User: The target is the Activator of Hsp90 ATPase homologue 1/2-like C-terminal domain-containing protein from Leptospira.

Target sequence: MNTANQMNHHLSLSLTKTIRSNQERIWEILTTPKYIKEYLYGSEAISEWKEGSSLVFKGVWEGTPYNEKGNILSFQPPHTFKYSYFSAFFGLPDRPENYSIIENKLTFADGLVTIHLTQTGFTTEERRDHSIESWNQCLDIIKGIAEKLD

Starting minibinder: MEPFKLSEEELKAIAKKVREEIKKNPEKANQQQALKLAKEISPEFAKEFEKHAGPGMEPPEKNRPLFKFLRFVFNPDQ

Predicted complex (target, then binder):
């Protein structure tokens, strides 16, 4: 696979994580800035938390600020949180076709919440594979937060 | 994951050229454009860039060389 100069919307990931908890708790963790800061590596989430509003992830790493952005595409508490996402690290122009789409869906059965996470749109298979690893780490952190709040 | 194959000195040299371009074109004074310029200036940077995932959705240490590069472009005294 060569260096990509475009977003490949055929590339995707799909992950699940099952947590002994309730939907409202996991929803709170997914959508509350203080918890987002924990599972997204210090990122400050800024949004009006409604469908159509902007969603910005800001932070500083070793003195260098970052500012990643998108829009909330679906916000249906306590089960669906879907947003578009753009990063300078995609190496692409800030245009709608170059946004990735991330969706979290929650289901509940038998005392267990399952987070169904998908992301569509990656520049390369290698970046998609790295994102699988990173999202699994985020999901582990989310599980840890839920367990601490019991 | 393989180490990022550009040294700190090589990253600083690329960053200097990027700063020169930003002086000529101030509208390019942002991270997106700085990374784009670096890829255009250095084929080796472009290859290494594509081996590493972006920030925000990854542990930041995996993007440390790219963050160092951005610091060299925008805060060279730090």
């Amino acid at each position: 696979m060569n260096t990509a100069n475009q977003m490949n919307h055929h590339l995707s990931l799909s992950l699940t994580k099952t947590i002994r908890s309730n939907q409202e708790r996991i929803w709170e963790i997914l959508t509350t800035p203080k918890y987002i800061k924990e599972y997204l590596y210090g990122s400050e989430a800024i949004s009006e938390w409604k469908e159509g509003s902007s969603l910005v992830f800001k932070g500083v790493w070793e003195g260098t600020p970052y500012n990643e952005k998108g829009n909330i595409l679906s916000f249906q508490p306590p089960h669906t949180f879907k947003y578009s996402y753009f990063s300078a690290f995609f190496g692409l122009p800030d245009r709608p076709e170059n946004y990735s789409i991330i969706e979290n869906k929650l289901t509940f059965a038998d005392g267990l919440v399952t987070i169904h996470l998908t992301q569509t749109g990656f520049t390369t298979e290698e970046r998609r594979d790295h994102s699988i690893e990173s999202w699994n780490q985020c999901l582990d952190i989310i599980k840890g937060i839920a367990e601490k709040l019991d | 994951m393989e180490p990022f194959k550009l040294s700190e000195e090589e990253l600083k040299a690329i960053a200097k050229k990027v700063r020169e371009e930003i002086k000529k074109n101030p509208e390019k004074a942002n991270q997106q454009q700085a990374l784009k310029l670096a890829k255009e200036i250095s084929p080796e940077f472009a290859k290494e860039f594509e081996k590493h995932a972006g920030p925000g959705m990854e542990p930041p240490e995996k993007n440390r060389p790219l963050f160092k590069f951005l610091r060299f472009v925008f805060n060279p005294d730090q």

All structures and outcomes here come from prediction, with no binding measurements behind them.

What happens with p.Ala46Ser and p.Glu50Tyr in the binder?

Expert: The variant ranks about level with the parent sequence, which stays. Binder Glu50 forms a salt bridge with target Arg127, whereas Tyr50 rests against target Asn5, perhaps offsetting that loss. Binder position 46 has no lasting contact either way.

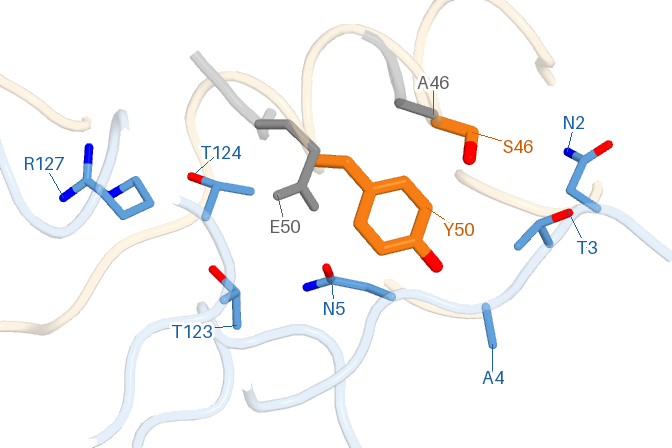
The swaps p.Glu50Tyr and p.Ala46Ser, with old side chains gray, new ones orange and target residues, including Asn5 and Arg127, blue. Each close-up shows one of several predicted models, with close polar atoms joined by dashes; a bond that most other predictions lack is treated as absent in the text.

User: What about p.Leu35Gln?

Expert: It ranks worse. Leu35, in binder helix 2, lies against target Ala88 and Phe89, and with glutamine the binder cannot be placed reliably. A polar amide probably suits this nonpolar patch poorly.

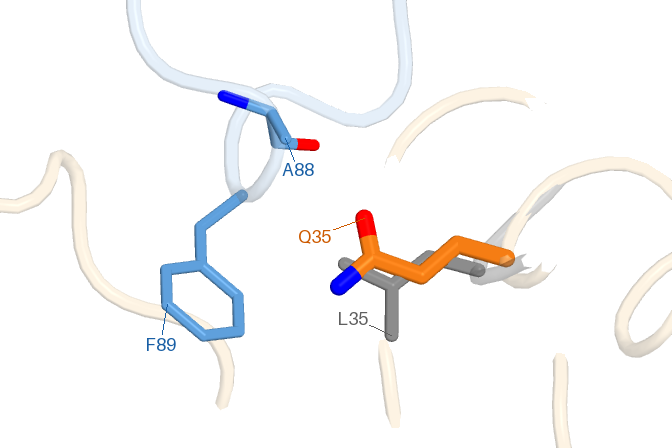
The swap p.Leu35Gln with target Ala88 and Phe89.

User: And p.Gln32Ile with p.Arg64His?

Expert: This scores below the parent sequence. Binder Gln32 touches target Ala88 and Pro93 and hydrogen-bonds to the Leu92 backbone, while binder Arg64 pairs with target Glu62. A shorter, mostly neutral histidine may forfeit that salt bridge, but the new pose is uncertain and neither swap is isolated.

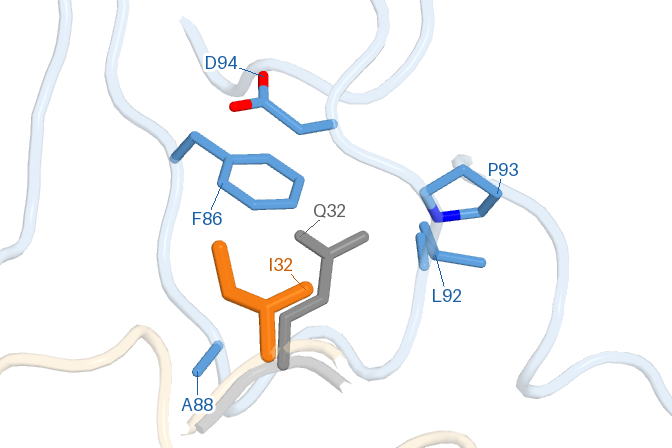
The swap p.Gln32Ile with target Ala88, Leu92 and Pro93.

User: How do p.Ala46Val and p.Glu61Arg fare?

Expert: Predicted affinity falls. Binder Ala46 has no stable target contact, and binder Glu61 only grazes target Trp61. The variant has no dependable pose, so contacts leave the result unexplained.

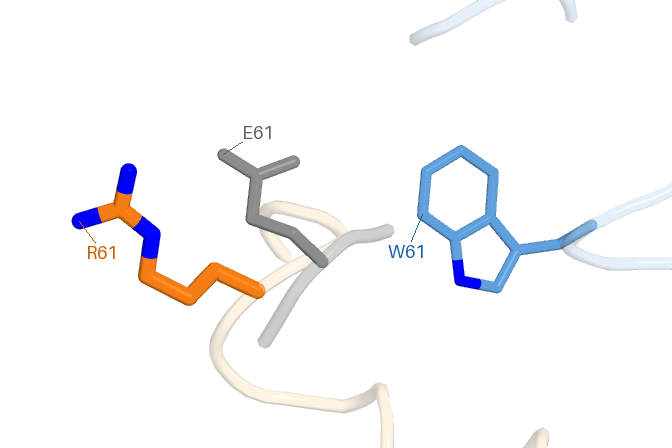
The swap p.Glu61Arg with target Trp61.

User: What do p.Phe49Ile and p.Pro60Leu do?

Expert: Together they rank worse. Binder Phe49 nestles against target Phe89, Phe90, Gly91 and Arg127, and binder Pro60 meets target Tyr41 and Trp61. Removing either ring could disturb the fit, but the new arrangement is too uncertain to tell.

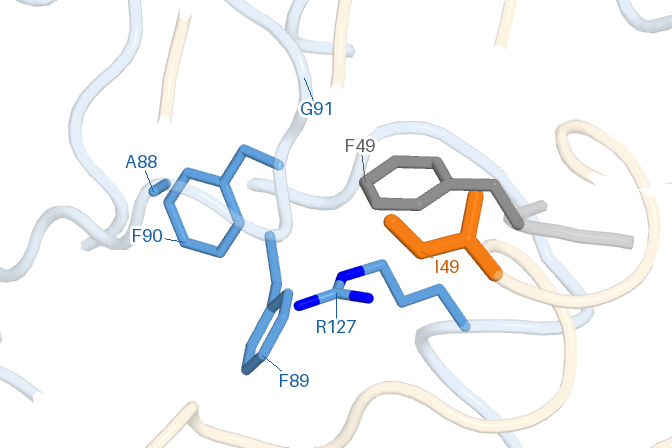
The swap p.Phe49Ile with target Phe89, Phe90, Gly91 and Arg127.

User: And p.Lys51His with p.Glu58Asp?

Expert: The pair scores below the parent sequence. Binder Lys51 touches target Glu126, and binder Glu58 touches target Ser134. The shorter replacements may not reach as well, though no reliable pose is available to support that.

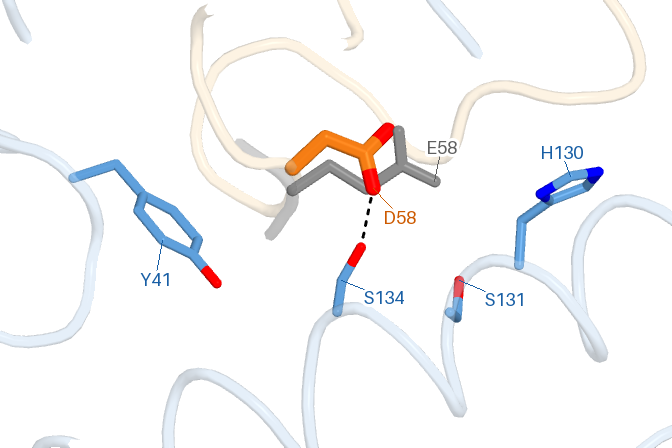
The swap p.Glu58Asp with target His130, Ser131 and Ser134.

User: What about p.Gln32Ala with p.Leu35Phe?

Expert: Predicted affinity rises sharply, and both swaps enter the parent sequence. Binder Ala32 keeps target Ala88 but gives up glutamine's contacts with Leu92 and Pro93. Binder Phe35 meets target Ala88 and Phe89, as leucine does. Its broader aromatic face may cover that patch more fully, although the credit belongs to the pair.

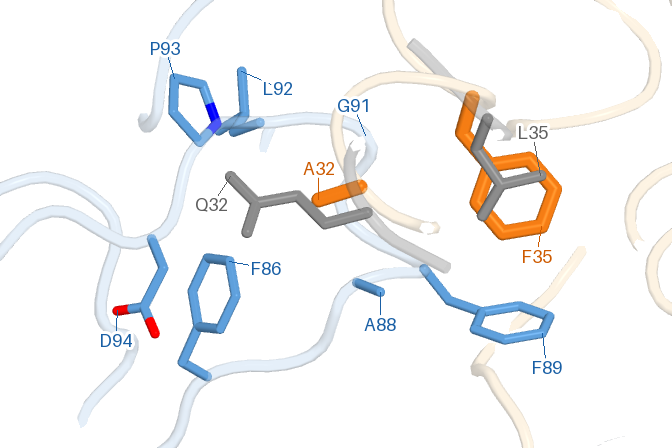
The swaps p.Gln32Ala and p.Leu35Phe with target Ala88, Phe89, Leu92 and Pro93.

User: How about p.Gly54His and p.Pro55Ser?

Expert: The variant ranks better, and both swaps carry forward. In this binder loop, Gly54 only brushes target Phe89 and Arg127, whereas His54 lies against target His130. Binder Pro55 touches target Tyr66 and Phe89; Ser55 touches Phe89 and Phe90, and its backbone hydrogen-bonds to target Ser131. An added side chain and a backbone freed from proline may together seat the loop better.

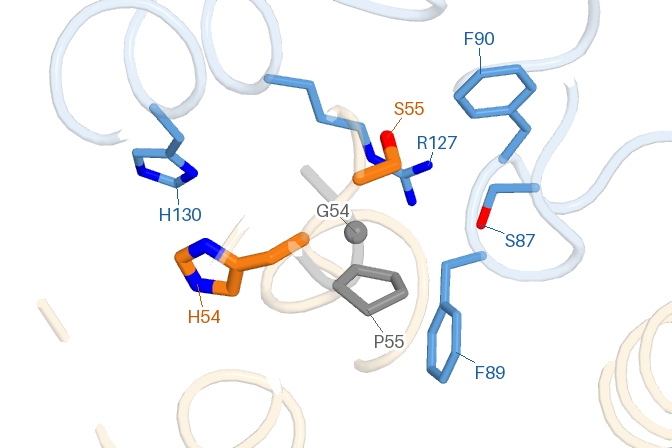
The swaps p.Gly54His and p.Pro55Ser, with the old binder laid onto the new pose, and target Phe89, Phe90 and His130.

User: What does p.Phe49Trp do?

Expert: Predicted affinity falls. In binder helix 3, tryptophan retains the contacts with target Phe89 and Gly91 and the backbone hydrogen bond to Arg127, but loses target Phe90. The larger ring probably fits this spot less neatly.

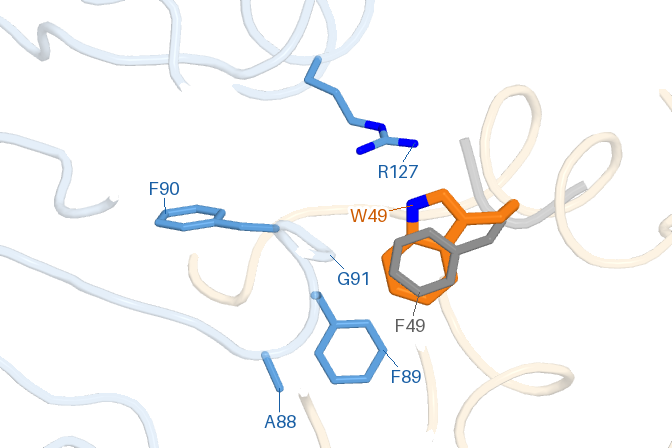
The swap p.Phe49Trp with target Phe89, Phe90, Gly91 and Arg127.

User: And p.Pro59Gly?

Expert: It ranks worse. Binder Pro59 rests on target Tyr41, which glycine hardly reaches. The loop finds other contacts, but binder Ser55 leaves target Phe89 and Phe90. Proline likely supplies both a nonpolar surface for the tyrosine and useful stiffness.

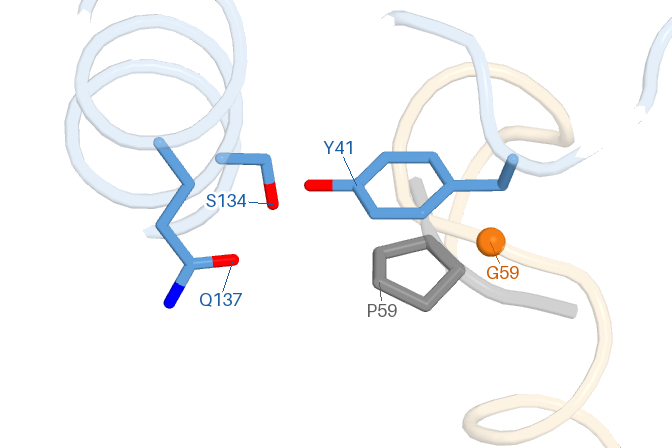
The swap p.Pro59Gly with target Tyr41, Ser134 and Gln137.

User: What happens with p.Lys62Ala?

Expert: The variant scores below the parent sequence. Lys62, in binder helix 4, only skims target Ser134, and alanine has no persistent contact. The cost may be indirect, since binder Ser55 loses target Phe89 and binder Pro60 loses target Tyr66.

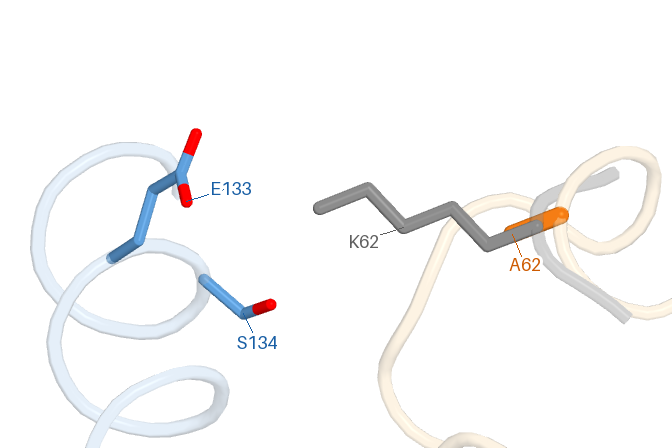
The swap p.Lys62Ala with target Glu133 and Ser134.

User: How does p.Glu58Gln fare?

Expert: Predicted affinity is essentially unchanged, so the binder keeps Glu58. Glutamine preserves the hydrogen bond to target Ser134, though not the packing against it and His130. The negative charge therefore appears dispensable.

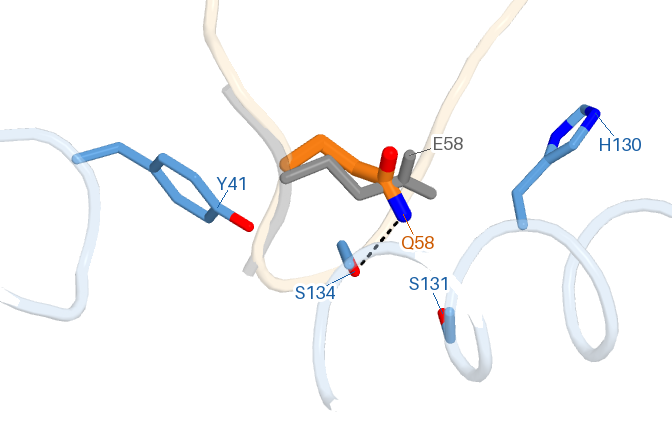
The swap p.Glu58Gln with target His130 and Ser134.

User: And p.Leu66Ile?

Expert: It ranks worse. Both side chains reach target Phe89 from binder helix 4, but with isoleucine, binder Phe49 loses target Phe90, and binder Ser55 trades target Phe89 and Phe90 for Tyr85. Branching nearer the backbone may unsettle the surrounding packing.

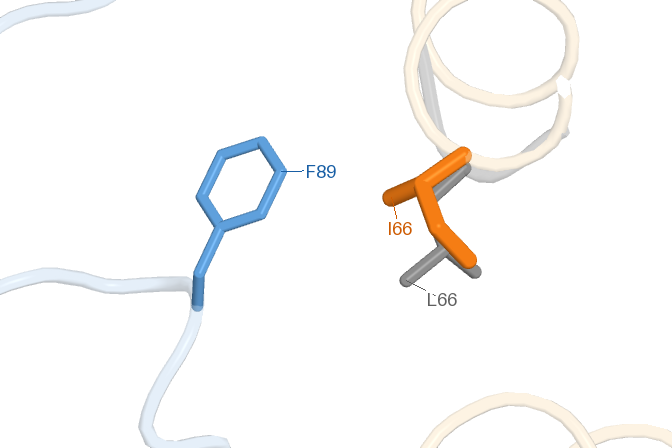
The swap p.Leu66Ile with target Phe89.

User: What about p.Phe35Ile with p.Pro43Gly?

Expert: Predicted affinity falls. Binder Ile35 still meets target Ala88 and Phe89, and binder position 43 has no lasting contact before or after. Either the smaller surface at 35 or a looser helix 3 could be responsible.

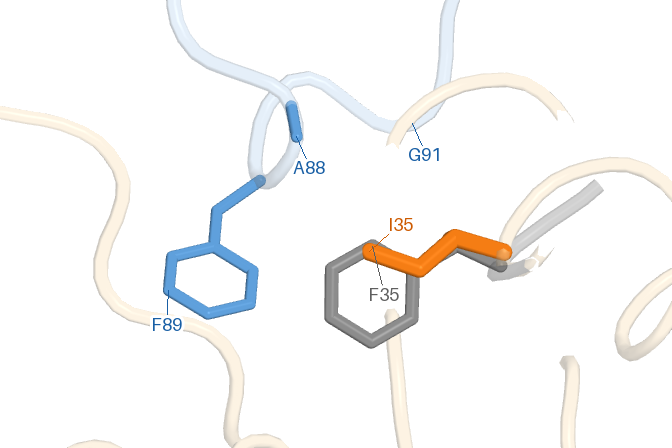
The swap p.Phe35Ile with target Ala88, Phe89 and Gly91.

User: And p.Phe35Leu with p.Lys62Gln?

Expert: This scores far below the parent sequence. Binder Leu35 keeps target Ala88 and Phe89, and Gln62, like lysine, only grazes target Ser134. Binder Lys39 loses its hydrogen bond to the backbone of target Gly91. The result fits a preference for phenylalanine at 35, but replacing Lys62 with alanine is costly by itself, so both swaps may contribute.

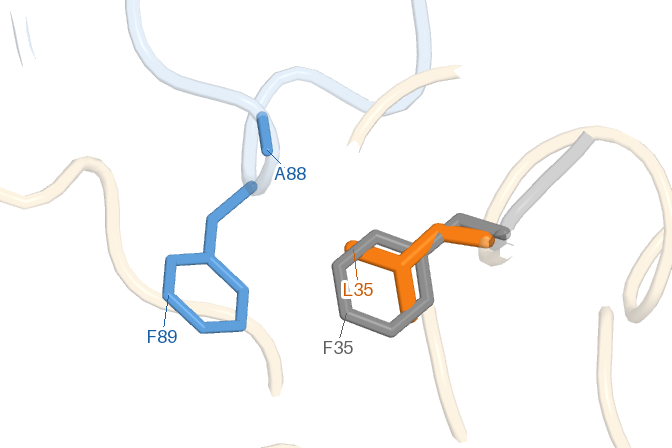
The swap p.Phe35Leu with target Ala88 and Phe89.

User: What does p.Ala53Arg do?

Expert: Predicted affinity falls steeply. Ala53, in the binder loop, scarcely meets target Phe89 and Arg127. Arginine lies against target Phe90 and Thr123 and hydrogen-bonds to the backbones of Ala4 and Phe90. However, binder Glu50 loses its salt bridge to target Arg127, and binder His54 leaves target His130. A bulky positive group near Arg127 seems to displace interactions worth more than those it adds.

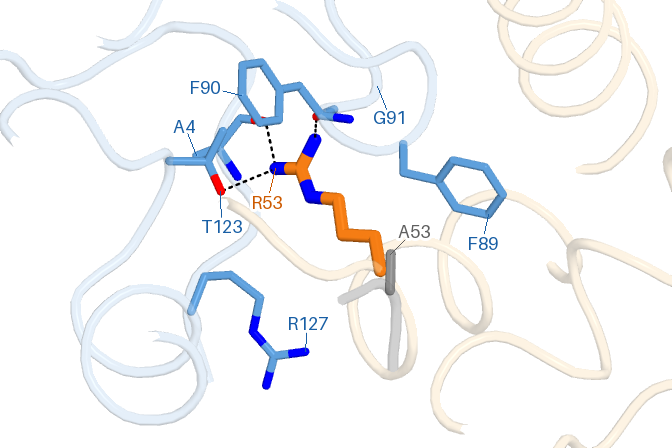
The swap p.Ala53Arg with target Ala4, Phe90, Thr123 and Arg127.

User: How about p.Pro60Gly?

Expert: It ranks about the same, and the parent sequence stands. Binder Pro60 sits against target Trp61 and Tyr66, while glycine just brushes Trp61. New contacts from binder Met57 to target Tyr66 and Glu68 may compensate.

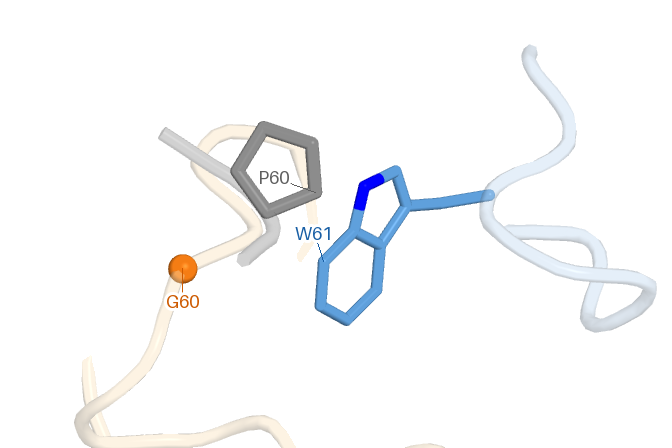
The swap p.Pro60Gly, with the old binder laid onto the new pose, and target Trp61.

User: And p.Lys36Val?

Expert: The variant scores above the parent sequence and replaces it. Lys36, in binder helix 2, has no settled contact, whereas valine rests against target Leu92. This plausibly extends the nonpolar contact beside binder Phe35. Binder Arg71 also gains a hydrogen bond to the backbone of target Glu62.

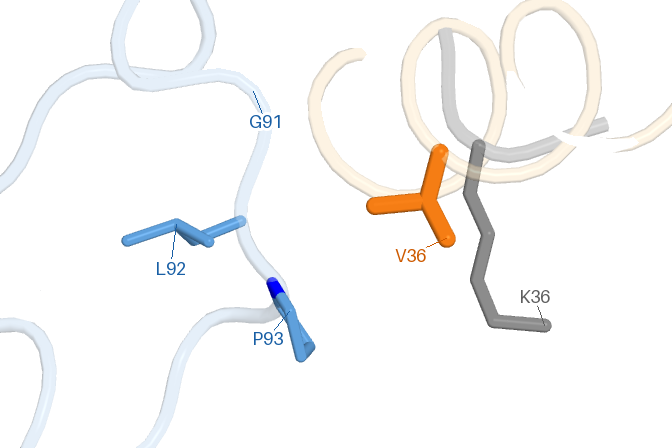
The swap p.Lys36Val with target Gly91, Leu92 and Pro93.

User: What about p.Glu58Phe with p.Pro60Ala?

Expert: Predicted affinity holds about steady, and neither swap is kept. Binder Phe58 exchanges a hydrogen bond to target Ser134 for broader packing across Leu40, Ser134, Trp135 and Cys138. Binder Ala60 loses target Tyr66 and hardly reaches Trp61. The effects may cancel, or both may be small.

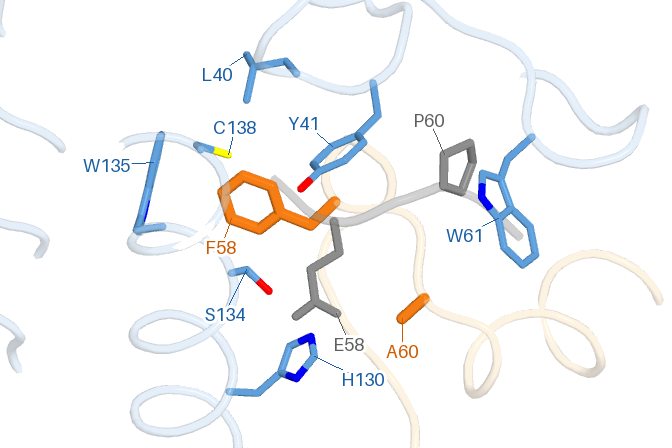
The swaps p.Glu58Phe and p.Pro60Ala with target Leu40, Trp61, Ser134, Trp135 and Cys138.

User: Which design ranks best overall?

Expert: The one carrying p.Gln32Ala, p.Leu35Phe, p.Lys36Val, p.Gly54His and p.Pro55Ser. It ranks far better than the start, and its interface is predicted with confidence.

Final sequence: MEPFKLSEEELKAIAKKVREEIKKNPEKANQAQAFVLAKEISPEFAKEFEKHAHSGMEPPEKNRPLFKFLRFVFNPDQ

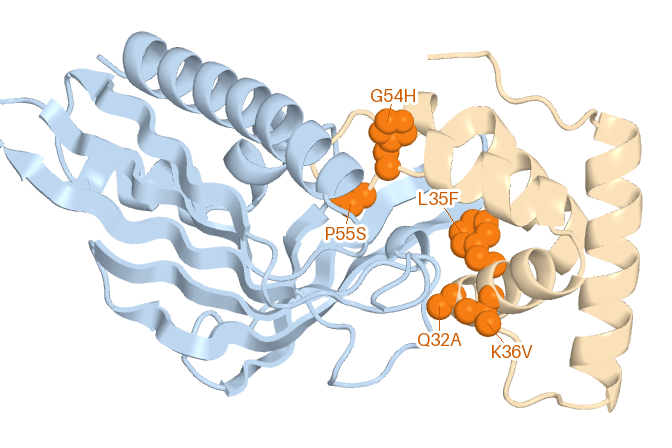
The whole final complex, with the target pale blue, the binder pale orange and side chains that differ from the start as orange spheres.

User: What does this target want from a binder?

Expert: The predictions favor well-fitted nonpolar side chains around target Phe89, which binder Phe35, Phe49, Leu66 and Phe67 all touch. Shape matters: phenylalanine ranks above tryptophan at 49, and leucine above isoleucine at 66. On binder helix 2, they favor small Ala32 together with aromatic Phe35 over target Ala88, and nonpolar Val36 against target Leu92.

In the binder loop, they favor small Ala53, the His54 and Ser55 pair against target His130 and Phe90, and rigid Pro59 on target Tyr41. Binder Met57 and Phe67 add broad nonpolar contacts, although no variant tests them. Binder Glu50 and Arg64 form salt bridges with target Arg127 and Glu62, but neither is shown to be essential. Binder positions 58 and 60 tolerate some swaps.

The predictions argue against glutamine at binder position 35, arginine at 53, glycine at 59 and trimming Lys62 to alanine. Extra contacts alone do not ensure a higher predicted affinity, so each swap should also be judged by what its neighbours lose.